Reading a nanobody interface, swap by swap

The target is a CARD domain-containing protein from Conger conger, possibly just one domain of it: MAQHFIDRHRTALIQRVCDVTAILDRLLECGVVTQSGYDEIQAGNTKQDKMRKLLSGPIHSGGEIAKDALLEILQAQEPFLVEDLKPHKG

The starting binder is a nanobody: QVQLVESGGGLVQAGGSLRLSCAASGSIASINAMGWYRQAPGKERELVAAIADNGRTGYADSVKGRFTISRDNAKNTVYLQMNSLKPEDTAVYYCNFIVLRIRLRRLELEEYWGKGTPVTVSS

The predicted pose of the binder on its target:
Amino acid sequence: MAQHFIDRHRTALIQRVCDVTAILDRLLECGVVTQSGYDEIQAGNTKQDKMRKLLSGPIHSGGEIAKDALLEILQAQEPFLVEDLKPHKG
Amino acid sequence: QVQLVESGGGLVQAGGSLRLSCAASGSIASINAMGWYRQAPGKERELVAAIADNGRTGYADSVKGRFTISRDNAKNTVYLQMNSLKPEDTAVYYCNFIVLRIRLRRLELEEYWGKGTPVTVSS
């Protein structure tokens, strides 16, 4: 099976995502993250810690639906990051 | 049925300026992100500038300091101010809108594209 974009680029997402709060707000709205999960992730000391918690917690447990949602949010919020990580096709 | 309409393209001398606009021609939900892409002949389309609904912007390295993206949410319009234009900026410029919809607790991405507006920068 092909690896999901989110899993393939885990390290890059941890290092390069800038606005974790905007991503969490969208994930809360669509139910991928619960309010308690949101609060736990926001308690992280760094953006990297927040991304690690997000990816290891609700994104991991939510499976393909959660990973798809995160990718769609990233396309809107982090379009240069997503563009840089996608393979180029004609 | 929503269509994006670009305007403001044309022919300009190197060092000059142009302001591109792009607006939706119909009713559209809250727009999560707007962006400008360009495609020169024989090249792949590239992302030039993007702006999120919280106002955060991003730019390609080749245009930083020269181009400025902005949006007017009341008019569902995105702008690209292009200053200090160079011949390598010659391309067809396309606007792009992204809408994130939540239906039945699922996130769905809708993408809208303009038809493009040509920009030619002469030396």
């Amino acid at each position: 099976m092909a690896q999901h974009f989110i899993d393939r680029h885990r390290t890059a997402l941890i290092q390069r995502v800038c606005d974790v709060t905007a991503i969490l707000d969208r994930l809360l709205e669509c139910g991928v993250v619960t309010q308690s999960g949101y609060d736990e992730i926001q308690a992280g000391n760094t953006k990297q810690d927040k991304m690690r918690k997000l990816l290891s917690g609700p994104i991991h447990s939510g499976g393909e639906i959660a990973k798809d949602a995160l990718l769609e949010i990233l396309q809107a919020q982090e379009p240069f990051l997503v563009e840089d990580l996608k393979p180029h096709k004609g | 049925q929503v269509q994006l309409v670009e305007s403001g393209g044309g022919l300009v001398q190197a060092g000059g300026s142009l302001r591109l606009s792009c607006a939706a021609s119909g009713s559209i939900a809250s727009i999560n992100a707007m962006g400008w892409y360009r495609q020169a002949p024989g090249k792949e389309r590239e992302l030039v500038a993007a702006i999120a609904d919280n106002g955060r912007t991003g730019y390609a390295d080749s245009v930083k300091g020269r181009f400025t993206i902005s949006r007017d949410n009341a008019k569902n319009t995105v702008y690209l101010q292009m200053n200090s234009l160079k011949p390598e900026d010659t391309a067809v410029y396309y606007c792009n809108f992204i809408v994130l919809r939540i239906r039945l607790r699922r996130l769905e991405l809708e993408e809208y594209w303009g038809k493009g507006t040509p920009v030619t920068v002469s030396s």

The site is largely helical. Target residues C30, A69, I73, A76, P79 and F80 offer nonpolar surface, bordered by polar side chains such as D19, R26, E72, Q75, Q77 and E78. The binder's CDR3 lies across the C30 to A76 region, CDR1 meets A76, and CDR2 and the framework cover P79 and F80.

Both chains are numbered sequentially, without an antibody scheme. All structures and effects on binding come from a computer model's assessment of the interface, not from measurement. Each mutant starts from the best design so far and is compared with it.

In the binder's CDR1, N32 only grazes target R26 and A76, while L109 in CDR3 rests on E72 and Q75. What do N32D and L109Y do together?

Prediction: The mutant is predicted to bind better, and both swaps are kept. D32 forms a salt bridge with R26, and Y109 retains the packing while adding a hydrogen bond to Q75. Either new bond could explain the gain.

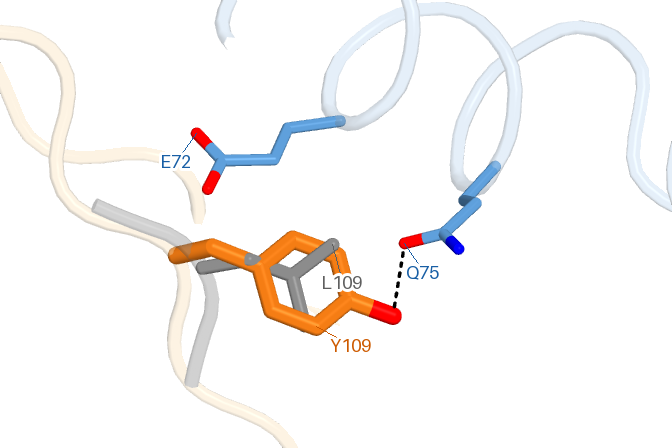
L109Y beside target E72 and Q75, with the old side chain gray, the new one orange and target residues blue. In every panel, a dashed line is a polar contact in that particular model; the description keeps to bonds found in a majority of the models.

Binder N54 in CDR2 hydrogen-bonds to target D19, and L100 in CDR3 sits against E72 and I73. How does a mutant with N54F and L100Y fare?

Prediction: Predicted affinity is far lower. F54 finds no stable partner, Y100 contacts R26 instead, and Y109 loses its hydrogen bond. Both the missing polar bonds and the lost packing on I73 probably cost something.

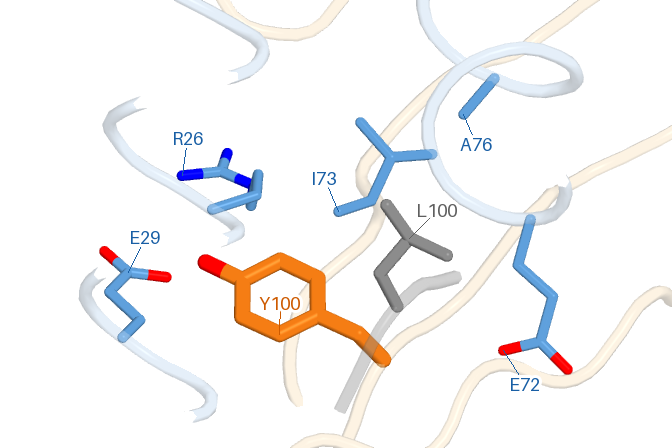
L100Y with target R26, E29, E72, I73 and A76.

A52 in the binder's CDR2 hardly reaches target A76 and Q77. What happens with A52V?

Prediction: The predicted effect is positive, and V52 is carried forward. Valine presses against Q77 and P79, its two extra methyl groups apparently filling a gap. Binder D53 also gains a hydrogen bond to Q77, and L100 settles against A76.

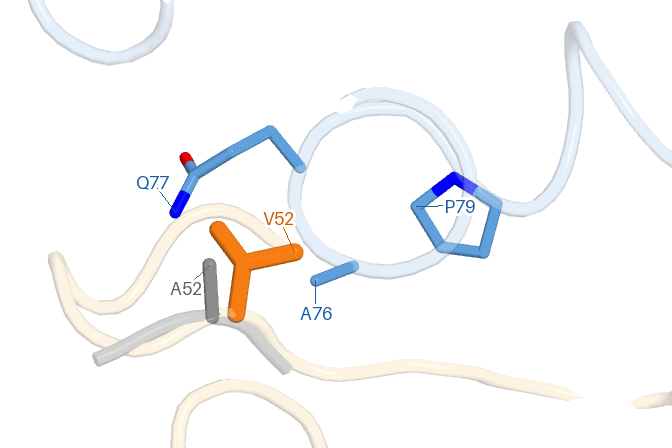
A52V with target A76, Q77 and P79.

Also in CDR2, A50 lies against target P79 and F80, and Y59 just brushes F80. What follows from A50V with Y59P?

Prediction: This pair is predicted to bind worse. The two positions keep their contacts, but binder D53, N54 and R56 lose polar bonds to Q77, D19 and E78. Added bulk or proline's constrained backbone may displace the loop.

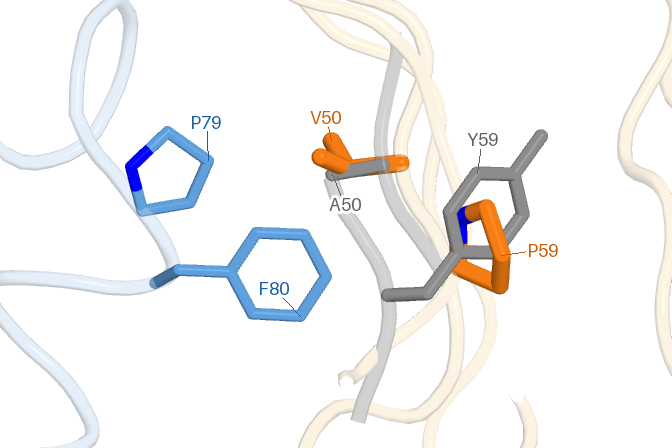
A50V and Y59P near target P79 and F80.

In CDR3, L100 now touches target I73 and A76, and L107 touches A69, E72 and I73. How do L100V and L107F change things?

Prediction: Predicted affinity is lower. F107 extends to R26 and C30, but V100 gives up its packing and makes only a backbone hydrogen bond to R26. The wider aromatic contact may not repay that loss.

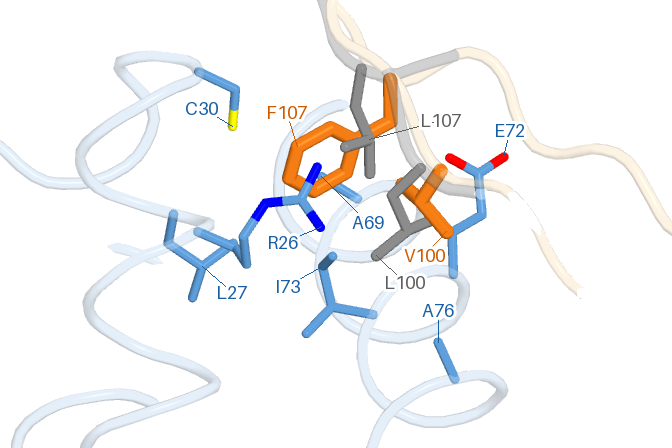
L107F and L100V with target R26, C30, A69, E72, I73 and A76.

The binder's A29, in CDR1, has no lasting contact with the target. Does A29S matter?

Prediction: Predicted binding is essentially unchanged, and the swap is not kept. Serine's hydroxyl finds no steady partner on the target either.

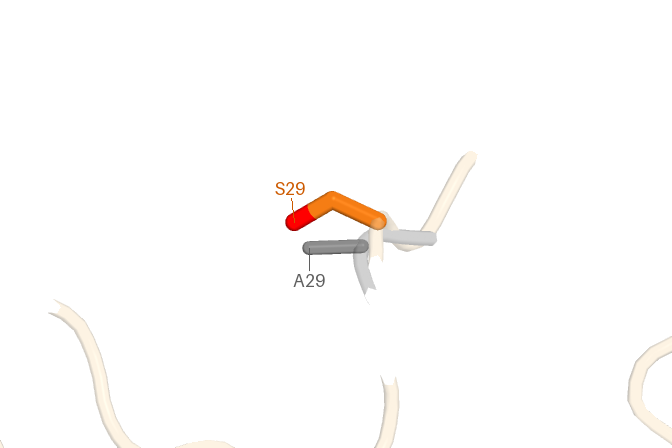
A29S, with no target residue close enough to be drawn.

A33 in CDR1 rests on target A76, whereas E108 in CDR3 makes no consistent contact. What comes of A33M with E108R?

Prediction: The predicted effect is positive, and this becomes the best design so far. M33 spans A76 and P79, and binder I98 gains contact with Q75. Methionine's flexible, nonpolar reach is a plausible cause. R108 has no steady partner, though its charge could still contribute.

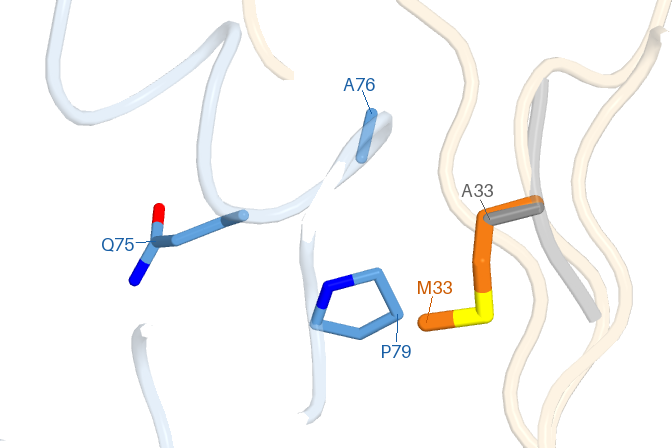
A33M with target Q75, A76 and P79.

Binder A50 still covers target P79 and F80, and I102 in CDR3 lies on E29 and C30. What about A50R with I102T?

Prediction: The mutant is predicted to bind far worse. Both residues keep their partners, but framework L47 loses hold of target E83, and V52 leaves Q77. A long, charged arginine probably fits this nonpolar spot poorly, and threonine offers less hydrophobic surface than isoleucine.

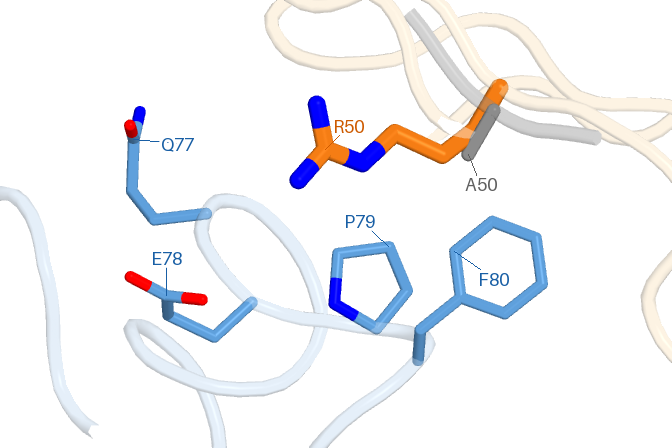
A50R with target Q77, E78, P79 and F80.

G58 in CDR2 scarcely meets target F80, while I98 in CDR3 leans on Q75 and A76. Where do G58D and I98V lead?

Prediction: Predicted affinity drops. D58 reaches F80, but V98 retains only A76, and Y109 loses its bond to Q75. Weaker contact with Q75, or a charge beside an aromatic ring, could be responsible.

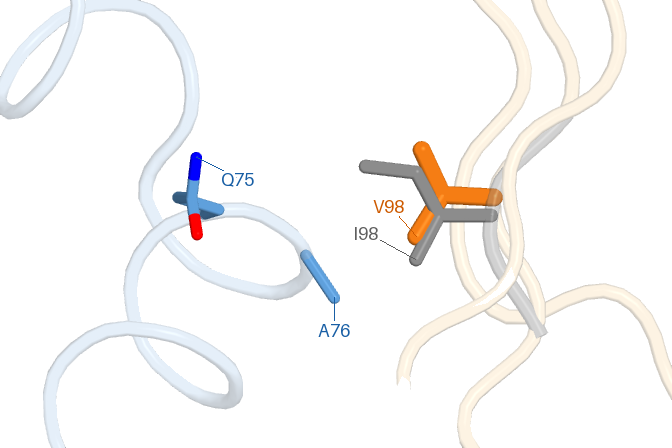
I98V with target Q75 and A76.

With binder I98 on target Q75 and A76, and I102 on E29 and C30, what do I98T and I102Y bring?

Prediction: The predicted effect is strongly negative. T98 only skims A76, Y102 keeps just C30, and the Y109 bond to Q75 disappears. Each new residue seems to fit less closely than isoleucine.

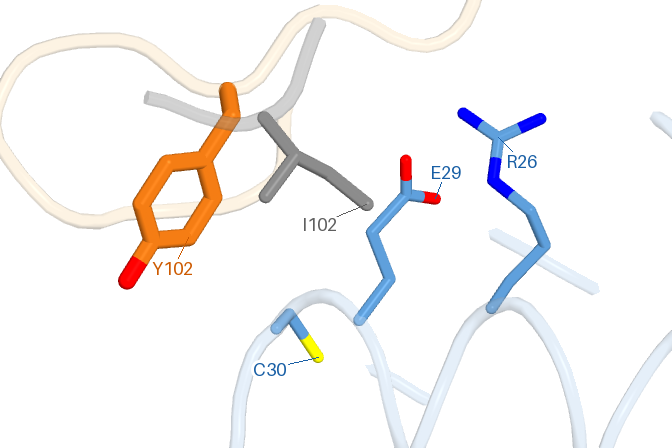
I102Y with target R26, E29 and C30.

Binder Y59 sits at the edge of target F80, and Y109 lies along E72 and Q75, hydrogen-bonding to the latter. How do Y59T and Y109E perform?

Prediction: They are predicted to bind worse. T59 remains peripheral. E109 touches Q75 without the hydrogen bond and makes a backbone bond to E72. Replacing a broad ring with a negative charge near E72 is a likely penalty.

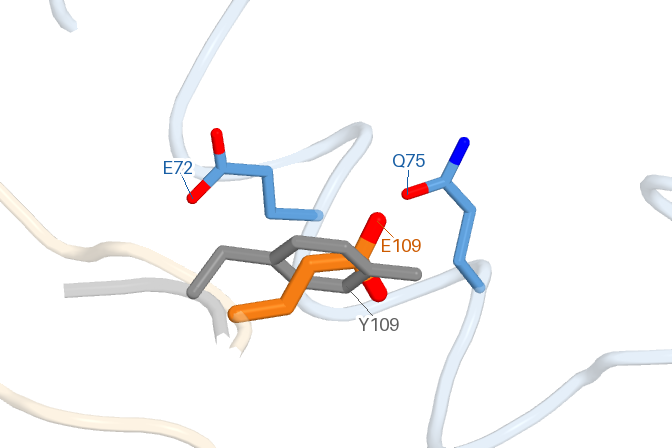
Y109E with target E72 and Q75.

Binder G58 makes only a glancing contact with target F80, and L107 covers C30, A69 and I73. What is the effect of G58A with L107V?

Prediction: Predicted affinity is lower, despite new contacts. A58 meets F80 and V107 adds E72, but binder A50 lifts off P79 and F80. Even a methyl group at 58 may disturb that patch, although the shorter V107 could also matter.

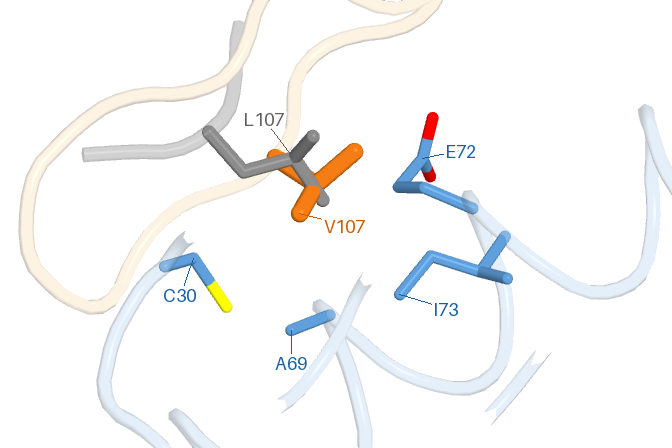
L107V with target C30, A69, E72 and I73.

I98L exchanges the binder residue on target Q75 and A76 for its isomer. Does the distinction count?

Prediction: This mutant is predicted to bind far worse. L98 holds A76 but loses Q75, as valine and threonine do. The position seems to need isoleucine's particular shape, though one lost contact hardly explains so large a drop.

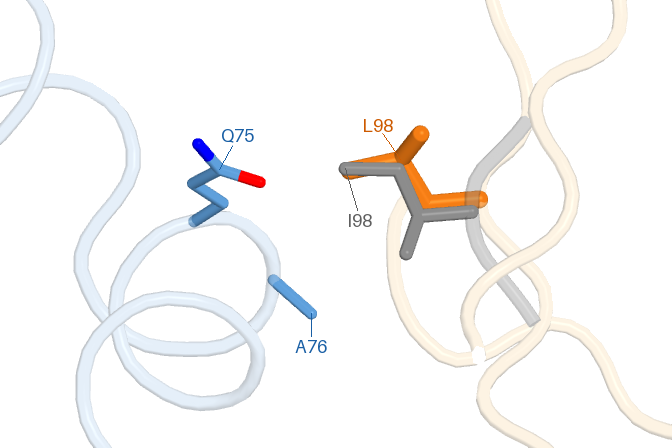
I98L with target Q75 and A76.

What does A50L do by itself, where the binder's alanine meets target P79 and F80?

Prediction: The predicted effect is strongly negative. L50 touches the same pair, but L47 parts from E83 and V52 from Q77, just as in the arginine mutant. Since leucine is uncharged, bulk looks like the shared problem, prying neighbours off the target.

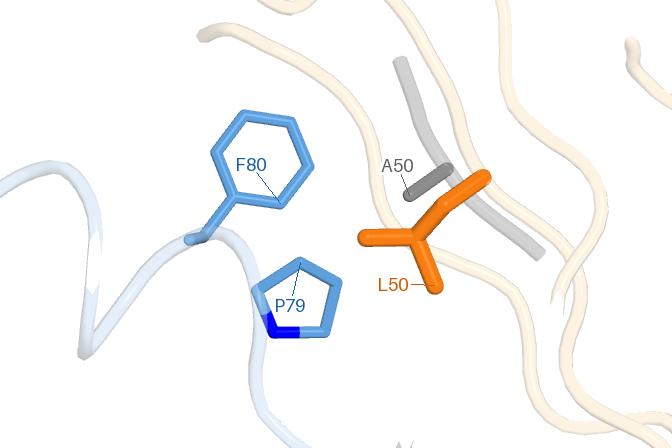
A50L with target P79 and F80.

D53 in CDR2 hydrogen-bonds to target Q77. How does D53T compare?

Prediction: Predicted affinity stays about level, and D53 remains. Threonine only brushes Q77, suggesting that this hydrogen bond contributes little overall.

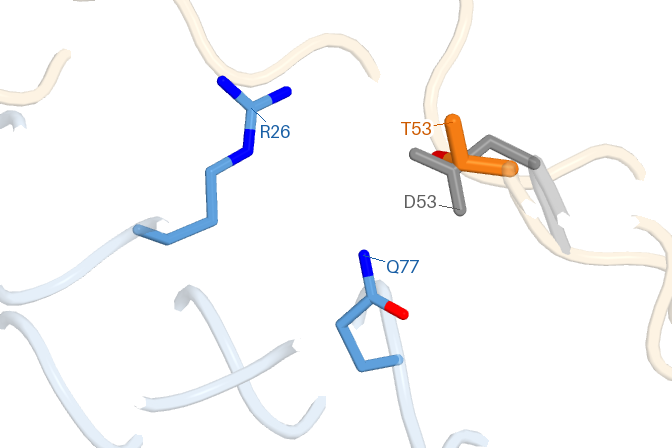
D53T with target R26 and Q77.

Binder L100 nestles against target I73 and A76. What happens with L100W?

Prediction: Predicted affinity is far lower. W100 lies against R26 and E29, hydrogen-bonding to E29, while binder D53, I98 and I102 each lose a contact. Like tyrosine and valine, it gives up I73, so leucine's fit there probably outweighs a new polar bond.

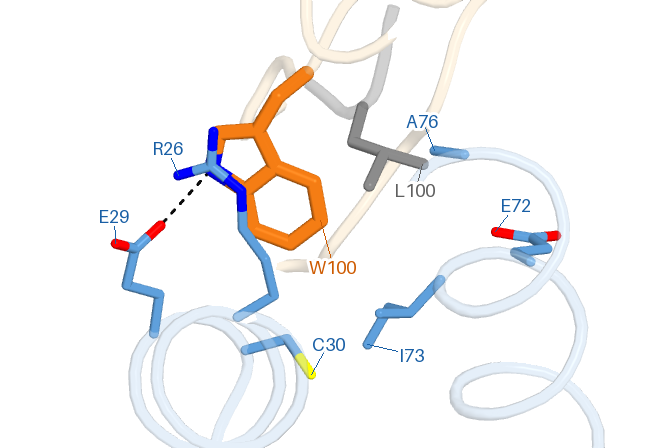
L100W with target R26, E29, C30, E72, I73 and A76.

Binder V52 contacts target Q77 and P79, and R105 in CDR3 hovers near L28 through G31. What results from V52L with R105V?

Prediction: The mutant is predicted to bind worse. L52 keeps only Q77, A50 comes away from P79 and F80, and D53 loses its hydrogen bond. V105 merely grazes C30. Leucine may overfill the space that valine fits.

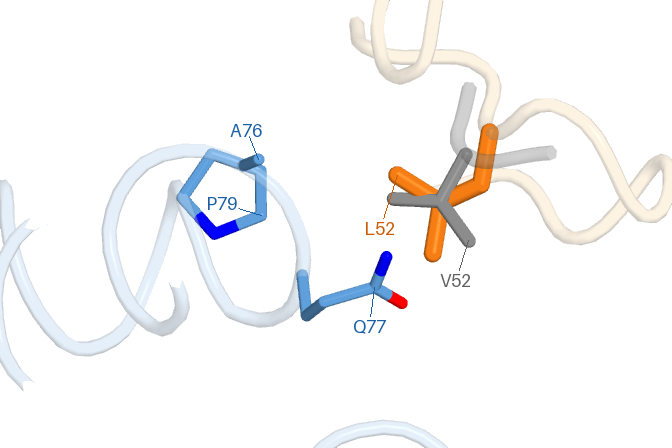
V52L with target A76, Q77 and P79.

Binder R105 has only faint contacts with target L28 through G31. What does R105G do alone?

Prediction: Predicted binding is much the same, and the swap is not adopted. G105 stays loosely beside C30. The arginine appears dispensable, which points toward V52L as the liability in the previous mutant.

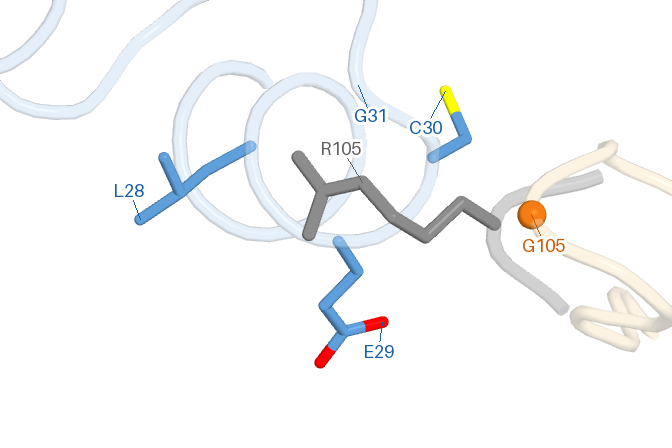
R105G with target L28, E29, C30 and G31.

The best design overall carries N32D, A33M, A52V, E108R and L109Y. It is predicted to bind far better than the start, with a confidently modelled interface: QVQLVESGGGLVQAGGSLRLSCAASGSIASIDMMGWYRQAPGKERELVAAIVDNGRTGYADSVKGRFTISRDNAKNTVYLQMNSLKPEDTAVYYCNFIVLRIRLRRLRYEEYWGKGTPVTVSS

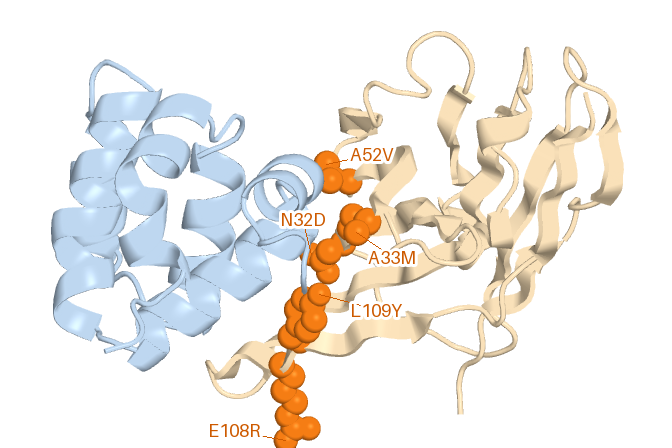
The final complex, with the target pale blue, the binder pale orange and side chains that differ from the start as orange spheres.

For this target, the predictions favor closely sized nonpolar side chains over I73, A76, P79 and F80. On the binder, that means isoleucine at 98, leucine at 100, a small alanine at 50 and valine at 52. L47, M33, I102 and L107 extend this surface, though their individual contributions are not isolated.

Around the rim, the favored design pairs an acid at 32 with target R26, tyrosine at 109 with Q75, N54 with D19 and R56 with E78. Binder positions 29, 53 and 105 tolerate the single swaps tried.

The predictions argue against bulk at 50, aromatic rings at 100 and even a conservative change at 98. More tentatively, they disfavor leucine at 52, a side chain at 58 and an acid at 109. A new contact tends not to pay when it pushes neighbouring residues off the target.